Fitting an antibody to an acidic patch on a chorismate mutase domain

A surface that mixes charge with grease is awkward to bind. Its nonpolar side chains are worth covering, but covering them also pulls water away from nearby charged groups, which then need new partners. The helical site considered here, on a chorismate mutase domain-containing protein from Methanomicrobiales, poses this problem: aspartates and glutamates surround an arginine and some small nonpolar residues, with a leucine and a methionine close by.

The binder is an antibody Fv, made of a heavy variable domain (VH) and a light one (VL). Nothing here rests on measurement; every structure and every outcome is a prediction.

The target sequence: MSITEIREEIARVDMEILELIRKRQSLAGMMAQEKIRAGRPPVDPDQRDQVIARAVDVAVEAGIDPSGIKEIFSRLVLMSEQKQRGCMGDGNLP

The starting design: VH: QVQLVQSGAEVKKPGSSVKVSCKASGYTFKYSGMHWVRQAPGQGLEWMGVIDINDGETDYNQRFKGRVTITADESTSTAYMELSSLRSEDTAVYYCARDYMGLNIMDYWGQGTLVTVSS VL: DIVMTQTPLSLSVTPGQPASISCRSSRSLLSKFGSLLLHWYLQKPGQSPQLLIYKASNRFIGVPDRFSGSGSGTDFTLKISRVEAEDVGVYYCSQDLDGLITFGQGTKLEIK

A model of the two together, with the target as the first chain:
């Protein structure tokens, strides 16, 4: 496999990652709507910790750098919390 | 390395109860659920229930409701399944299995615990 | 309960040849978010089950790429492109659509 062929495959993987991030953000918006309906706050610290811990555990198991994965998922959680705050008016409940 | 190590085989009389333990290591126990699945001799797999260890919430297969109790002890990283009012048809190998990412997918399984119910 | 029906119940395959196992559900397994909630497990002789494929087509970590899953709605297929001796065992499909997990009755794969 050439360097060019490997770079093309990495680009395909990168596009898949971006599409999954877009989908994740769309689900965060849907979650915000359910939280408005249920009268729930936008941030759930226990759920945030669970998401990150699960990802780190899987990273260890898959032989992926766990500290790198922790940083990535911490960022993804911040992005989804930001989306929910925006949907719910600066993090205020309806 | 994820490991799920179950308690040893048991022989029980009809009408009694059994409590099988499943000790977990190699991951963050609190943040992964635990399923229980049984397999009667020569038969397929039958799901019994699951516990979300973080909040203690359980869901049970209705076929076992009232007889199955699933619990966990975070301090020892151990899940338990108790089956009461045992019958001969409860003779099976009982497995614990870790919930993958909260998705109701069982990625790592214990070695199994044979429970034999006979007079 | 959602009934999972596997065919065949037994399969004997020459090493190096392909194998195909079918799983049919009594209801569509397509979630409202577009995921197919169908999973495949292998139980090798004398061992606990192991996860092979989740959400119809995703290989679990460490599963060889000769295993592939496909399907939609109610009809699902597990394919092994070139069967090896280590692939012997019982294959189960499962579903988790409404939080109640049910399994197919199993397909025994043997080498002939």
């Amino acid at each position: 496999m050439s360097i060019t062929e490997i770079r093309e495959e990495i680009a395909r993987v990168d596009m898949e990652i971006l599409e999954l991030i877009r989908k994740r953000q769309s689900l965060a918006g849907m979650m915000a709507q359910e939280k408005i309906r249920a009268g729930r706050p936008p941030v759930d610290p226990d759920q945030r910790d669970q998401v990150i811990a699960r990802a780190v555990d899987v990273a260890v198991e898959a032989g992926i750098d766990p500290s790198g994965i922790k940083e990535i998922f911490s960022r993804l959680v911040l992005m989804s919390e930001q989306k929910q705050r925006g949907c719910m008016g600066d993090g205020n409940l309806p | 390395q994820v490991q799920l190590v179950q308690s040893g085989a048991e022989v029980k009389k009809p009408g009694s109860s059994v409590k099988v333990s499943c000790k977990a290591s190699g991951y963050t126990f609190k943040y992964s659920g635990m399923h229980w699945v049984r397999q009667a001799p020569g038969q397929g797999l039958e799901w019994m229930g699951v516990i979300d260890i973080n909040d203690g919430e359980t869901d049970y297969n209705q076929r076992f409701k009232g007889r199955v109790t699933i619990t966990a002890d975070e301090s020892t990283s151990t899940a338990y399944m108790e089956l009461s009012s045992l019958r001969s048809e409860d003779t099976a190998v009982y497995y614990c299995a870790r919930d993958y990412m909260g998705l109701n997918i069982m990625d790592y399984w214990g070695q199994g615990t044979l429970v034999t119910v006979s007079s | 309960d959602i009934v999972m029906t596997q065919t065949p119940l037994s399969l004997s395959v020459t090493p190096g040849q392909p194998a195909s196992i079918s799983c049919r559900s009594s209801r569509s397994l397509l979630s409202k978010f577009g995921s197919l909630l169908l999973h495949w497990y292998l139980q090798k002789p004398g061992q606990s089950p192991q996860l092979l494929i989740y959400k119809a087509s995703n290989r679990f970590i460490g599963v060889p790429d000769r295993f592939s899953g496909s399907g939609s709605g109610t009809d699902f297929t597990l394919k092994i492109s070139r069967v090896e001796a280590e692939d012997v065992g019982v294959y189960y499909c499962s579903q988790d659509l409404d939080g109640l997990i049910t399994f197919g009755q199993g397909t025994k794969l043997e080498i002939k």

Residues are numbered sequentially along each chain, not by an antibody scheme. Binder residues carry a VH or VL label, and unlabelled residues belong to the target.

In the starting model, the CDR-H1 loop lies along a target helix. VH T28 hydrogen bonds to D57, while VH Y31 rests against D49, Q50 and A53 and makes a backbone hydrogen bond with R54. From CDR-H3, VH R98 forms a salt bridge with E61, VH D107 sits near the same glutamate, and VH Y100 and VH M101 meet V58, the methionine also engaging R54. Framework residue VH V2 touches E61, VL F33 covers L27 and M30, and VL I61 leans on A62. Each round makes its swaps in the incumbent, the best design so far.

Round 1 tries VH Y31M, and the result is a large predicted loss. With tyrosine, this position spans D49, Q50 and A53; with methionine, the antibody can no longer be placed on the target with confidence. A flexible thioether chain is probably a poor substitute for a broad, rigid ring lying against a helix.

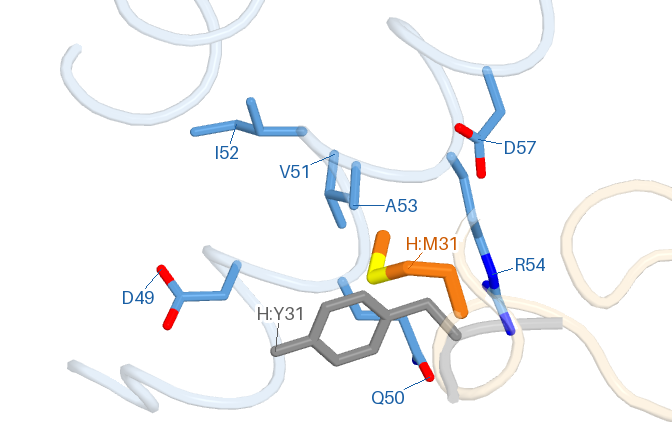
VH Y31M is laid onto the earlier pose near target D49, Q50, A53 and R54, with the old side chain gray, the new one orange and target residues blue. Dashes in these pictures mark polar contacts in a single prediction; the discussion ignores those that don't recur across predictions.

Round 2, VH G102A/VL F33N, is predicted to be severely damaging. The CDR-H3 glycine only grazes R54, whereas the CDR-L1 phenylalanine covers L27 and M30, and the variant has no reliable binding geometry. Polar asparagine seems ill suited to that greasy patch, but alanine could also strain the loop, and the two effects cannot be separated.

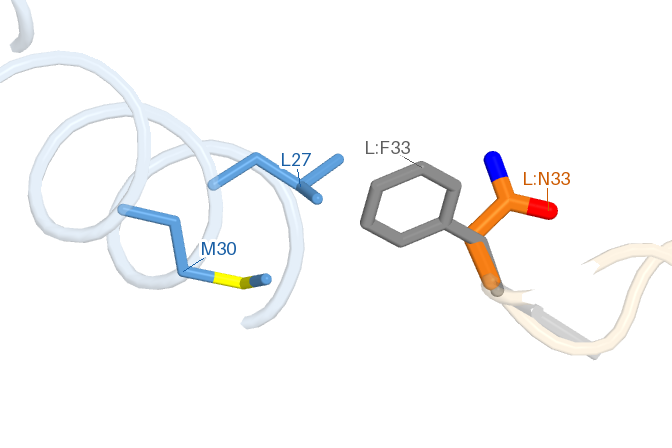
VL F33N is overlaid on the earlier pose beside target L27 and M30.

In round 3, VH T28N/Y108K brings a predicted gain. VH N28 keeps the hydrogen bonding that threonine makes with D57, backbone bond included, and adds packing against A53 and D57. In CDR-H3, VH Y108 only brushes E61, and the lysine replacing it finds no lasting partner. The closer fit of asparagine may help, as may extra positive charge near an acidic surface. Both swaps go into the new incumbent.

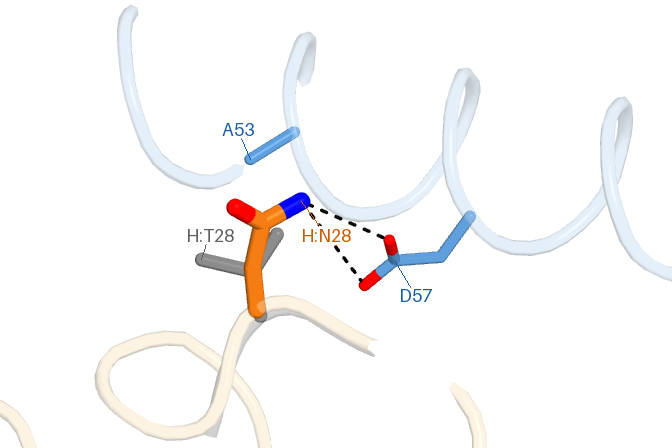
VH T28N is shown with target A53 and D57.

VH Y100E/VL I61V follows in round 4 and gives a large predicted loss. In this incumbent the tyrosine is only just in reach of V58, and the CDR-L2 isoleucine rests on A62. After the swaps, the docking is uncertain. Glutamate brings negative charge to an already acidic site, and valine shortens a nonpolar contact, so either could be responsible.

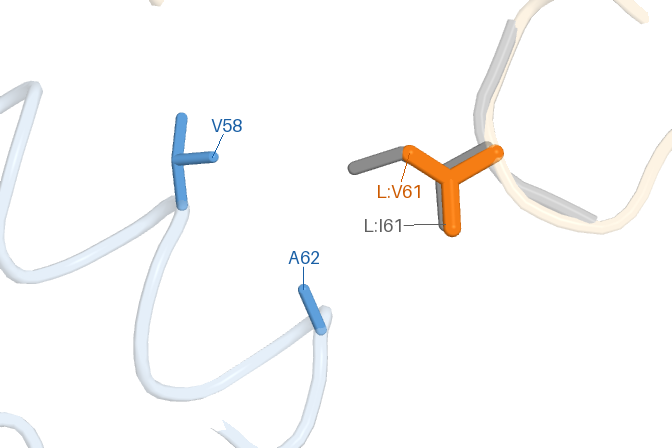
VL I61V is superimposed on the earlier pose near target V58 and A62.

Round 5 makes the single swap VH D107S, which is predicted to be advantageous. The aspartate puts a negative charge close to that of E61, while the neutral serine makes no persistent contact with the target. The likely benefit is relief from repulsion, a reminder that an interface can improve without gaining a contact. The serine is carried forward.

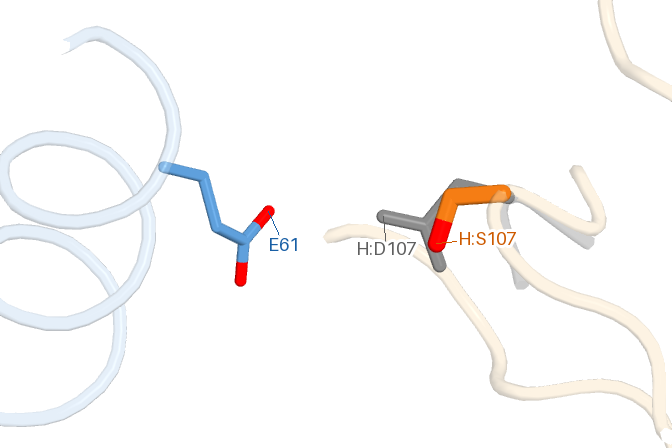
VH D107S is shown next to target E61.

Round 6 changes CDR-H3 with VH M101L/N104S, for a predicted loss. Leucine reproduces methionine's backbone hydrogen bond with R54 and its packing on R54 and V58. VH position 104 has no stable target contact before or after. The contacts do not explain this result.

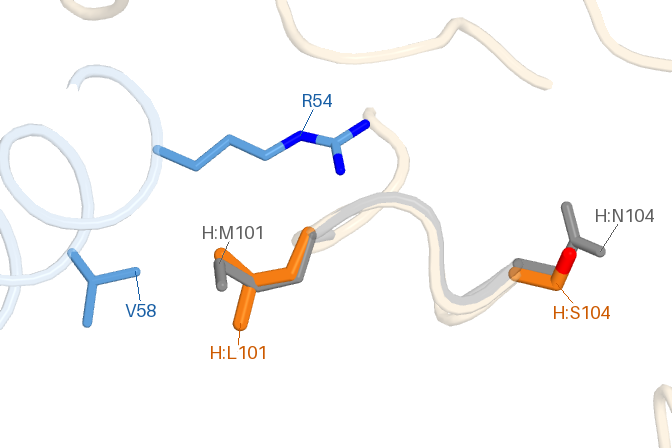
VH M101L/N104S is shown with target R54 and V58.

The swaps of round 7, VH N54K/D99G, are predicted to be damaging. In CDR-H2, the asparagine skims Q50, and the longer lysine instead lies against D46. VH position 99 has no regular contact with the target in either form, yet nearby VH M101 loses its backbone hydrogen bond with R54. Glycine may loosen CDR-H3, though the paired swaps leave the cause open.

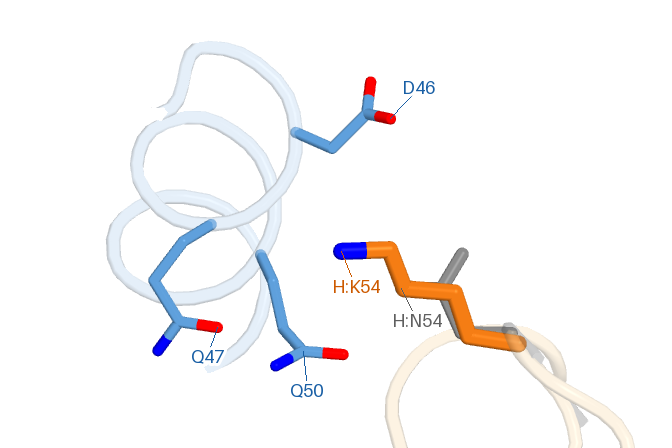
VH N54K is shown among target D46, Q47 and Q50.

Round 8 tests VH Y31D, and the predicted loss is large. The tyrosine's packing along the helix gives way to a complex with no dependable arrangement. Aspartate lacks the ring's surface, and its charge near D49 plausibly adds a further penalty.

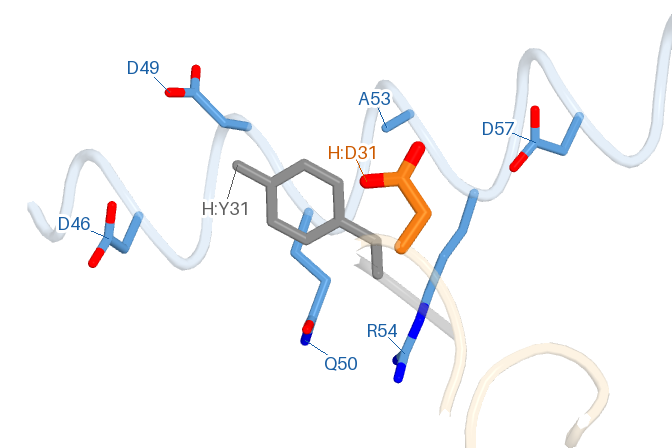
VH Y31D is laid onto the earlier pose near target D49, Q50, A53 and R54.

VH Y31N, in round 9, is also predicted to be highly damaging. Asparagine is about the size of aspartate but neutral, and it too leaves the antibody without a convincing placement. Repulsion alone therefore cannot account for this position's sensitivity, and losing the ring against D49, Q50 and A53 is the likelier common cause.

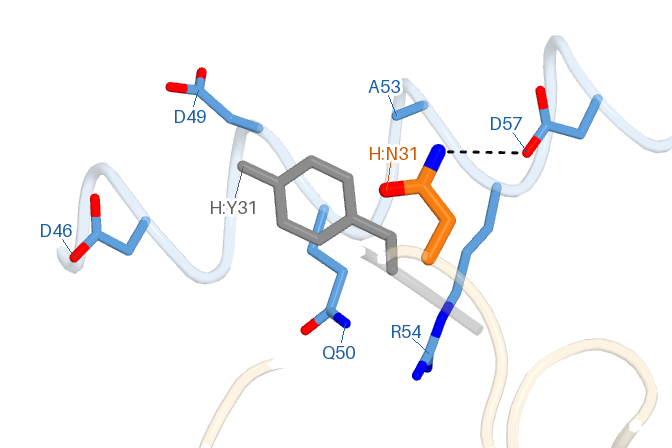
VH Y31N is shown with target D49, Q50, A53 and R54.

Round 10 combines VH N28G/Y31L, with a large predicted loss. The swaps remove both the asparagine that engages A53 and D57 and the tyrosine farther along the loop, and no trustworthy pose remains. Leucine's nonpolar bulk does not sustain the interface here, although glycine may do harm of its own.

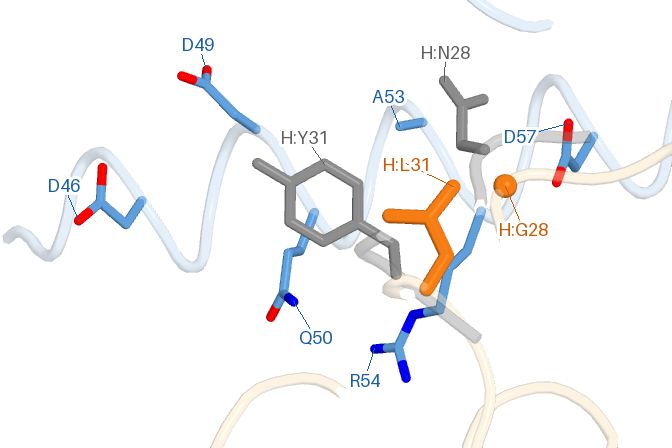
VH N28G/Y31L is shown facing target D49, Q50, A53, R54 and D57.

In round 11, VH R98Y is predicted to be damaging. Arginine's salt bridge with E61 is replaced by a glancing contact between tyrosine and D57, and VH V2 also comes away from E61. A new hydrogen bond from VH N54 to D46 apparently does not compensate. Together with round 5, this suggests that E61 favors a positive neighbor and disfavors a negative one.

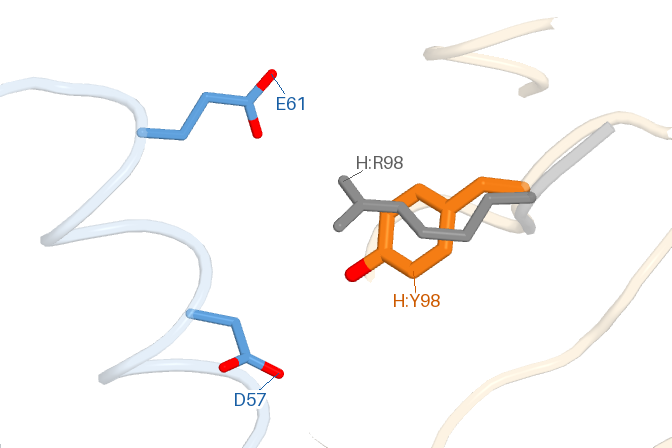
VH R98Y is shown beside target D57 and E61.

Round 12 brings VH Y27F/Y31L and a steep predicted loss. VH Y27 makes only marginal contact with D57, while VH Y31 packs along the helix, and the variant's position on the target is unresolved. Phenylalanine removes just a hydroxyl, so the earlier rounds make leucine the stronger suspect, without isolating it.

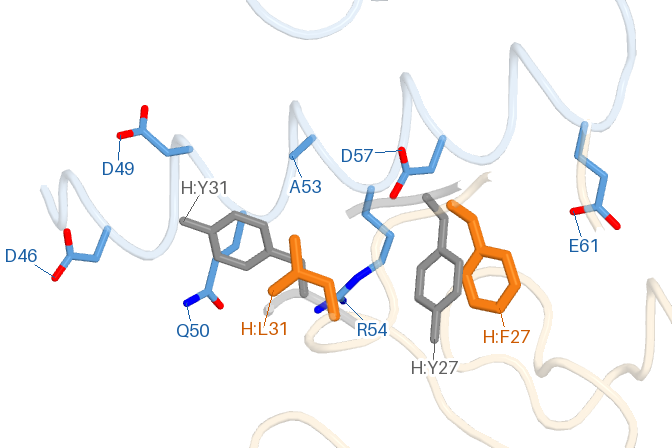
VH Y27F/Y31L is shown with target D49, Q50, A53, R54, D57 and E61.

For round 13 the swaps are VH Y31H/R98K, predicted to be severely damaging. Both look conservative, since histidine is aromatic and lysine is positive. But they alter the helix packing and the E61 salt bridge together, and the model yields no confident complex. The smaller ring, the loss of arginine's broad guanidinium group, or both may be to blame.

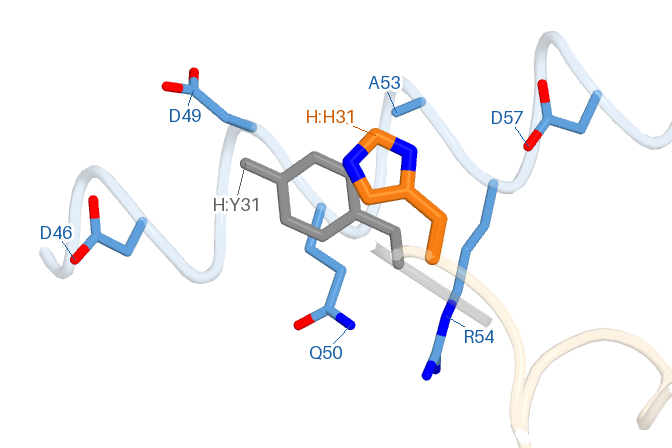
VH Y31H is shown near target D49, Q50, A53 and R54.

Round 14 tries VH Y27N alone and produces a large predicted loss. This tyrosine hardly reaches D57, yet with asparagine the binding geometry becomes uncertain. Target contacts offer little explanation. One possibility is that the ring supports the shape of CDR-H1, which presents VH N28 and VH Y31 to the helix.

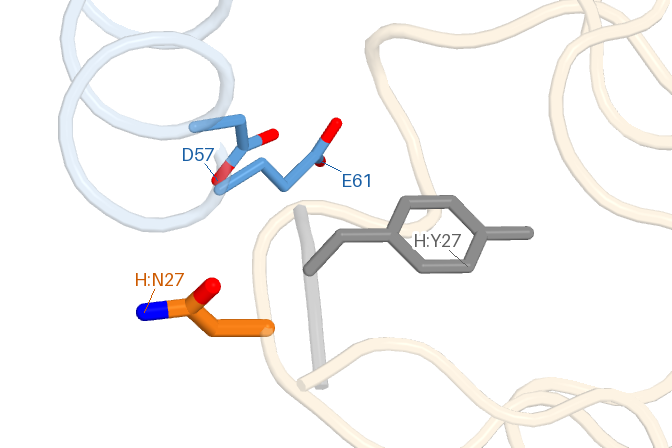
VH Y27N is overlaid on the earlier pose near target D57 and E61.

Round 15 pairs VH M106L/VL S35N, for a predicted gain. Neither position, in CDR-H3 and CDR-L1 respectively, holds a steady contact with the target before or after, and VH M101 even loses its packing on V58. The contacts do not account for the improvement, which may arise indirectly through loop shape. Both swaps join the incumbent.

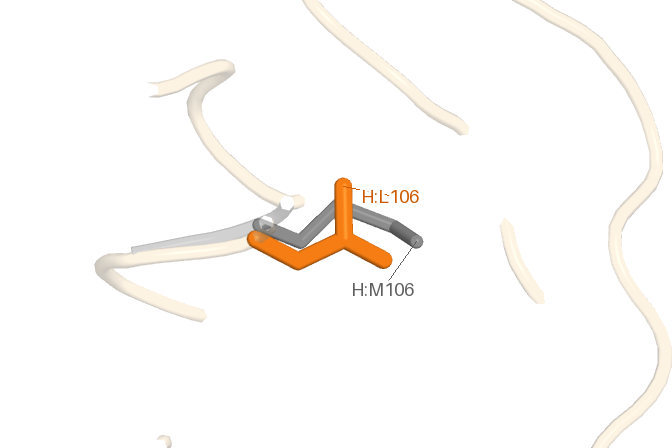
VH M106L is shown with no target residue close enough to draw.

VL F33W, in round 16, is predicted to be tolerated, with essentially no change. Tryptophan covers L27 and M30 just as phenylalanine does, suggesting that this patch accepts a larger aromatic ring without rewarding it. The incumbent keeps phenylalanine.

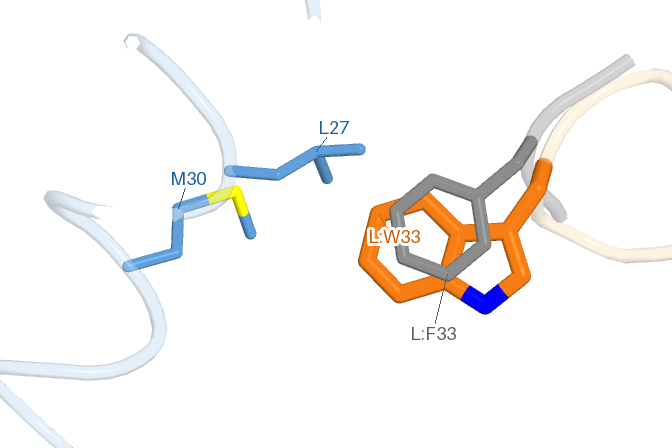
VL F33W is shown against target L27 and M30.

Round 17 tests VH Y31S, which comes out as a large predicted loss. Serine touches A53 and R54 and hydrogen bonds to D57, but gives up tyrosine's packing on D49 and Q50 and the backbone bond with R54. Meanwhile VH N28 loses a hydrogen bond and packing with D57, as VH N54 settles against Q50 and VH M101 regains V58. The interface seems to rearrange around the small side chain without making up for the missing ring.

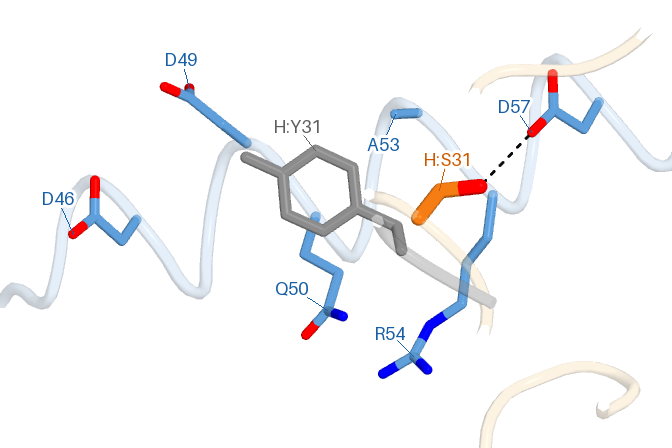
VH Y31S is shown with target D49, Q50, A53, R54 and D57.

The best design overall is the incumbent from round 15, which carries VH T28N/M106L/D107S/Y108K and VL S35N. It represents a large predicted gain over the start, and its interface is modelled with moderate confidence.

The final design: VH: QVQLVQSGAEVKKPGSSVKVSCKASGYNFKYSGMHWVRQAPGQGLEWMGVIDINDGETDYNQRFKGRVTITADESTSTAYMELSSLRSEDTAVYYCARDYMGLNILSKWGQGTLVTVSS VL: DIVMTQTPLSLSVTPGQPASISCRSSRSLLSKFGNLLLHWYLQKPGQSPQLLIYKASNRFIGVPDRFSGSGSGTDFTLKISRVEAEDVGVYYCSQDLDGLITFGQGTKLEIK

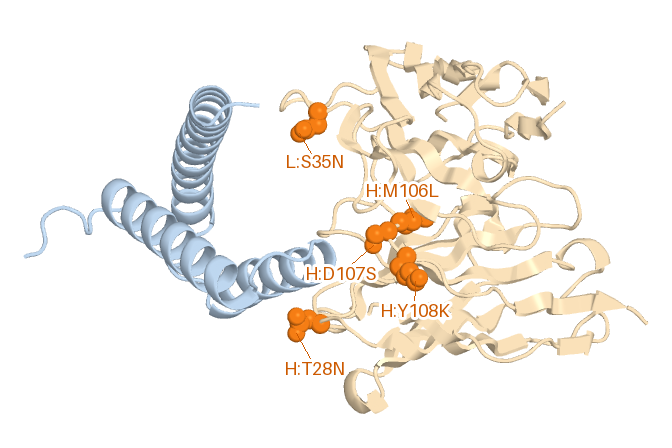
The final complex is shown with the target pale blue, the binder pale orange and the side chains that differ from the start as orange spheres.

The predictions favor, above all, tyrosine at VH 31, lying across D49, Q50 and A53 with a backbone hydrogen bond to R54. Every design that replaces it fares far worse. They also favor arginine at VH 98 to pair with E61, and a neutral residue such as serine at VH 107 beside it. VH 28 suits a small hydrogen-bonding partner for D57, with asparagine preferred when accompanied by lysine at VH 108. At VL 33, either phenylalanine or tryptophan covers L27 and M30. VH Y100 on V58, VH M101 on R54, VH V2 on E61 and VL I61 on E61 and A62 complete the modelled interface, though their individual worth is untested.

What the predictions discourage is negative charge near E61, trading away its salt bridge, and replacing the CDR-H1 tyrosines with small polar residues, even at VH 27, where the ring scarcely meets the target.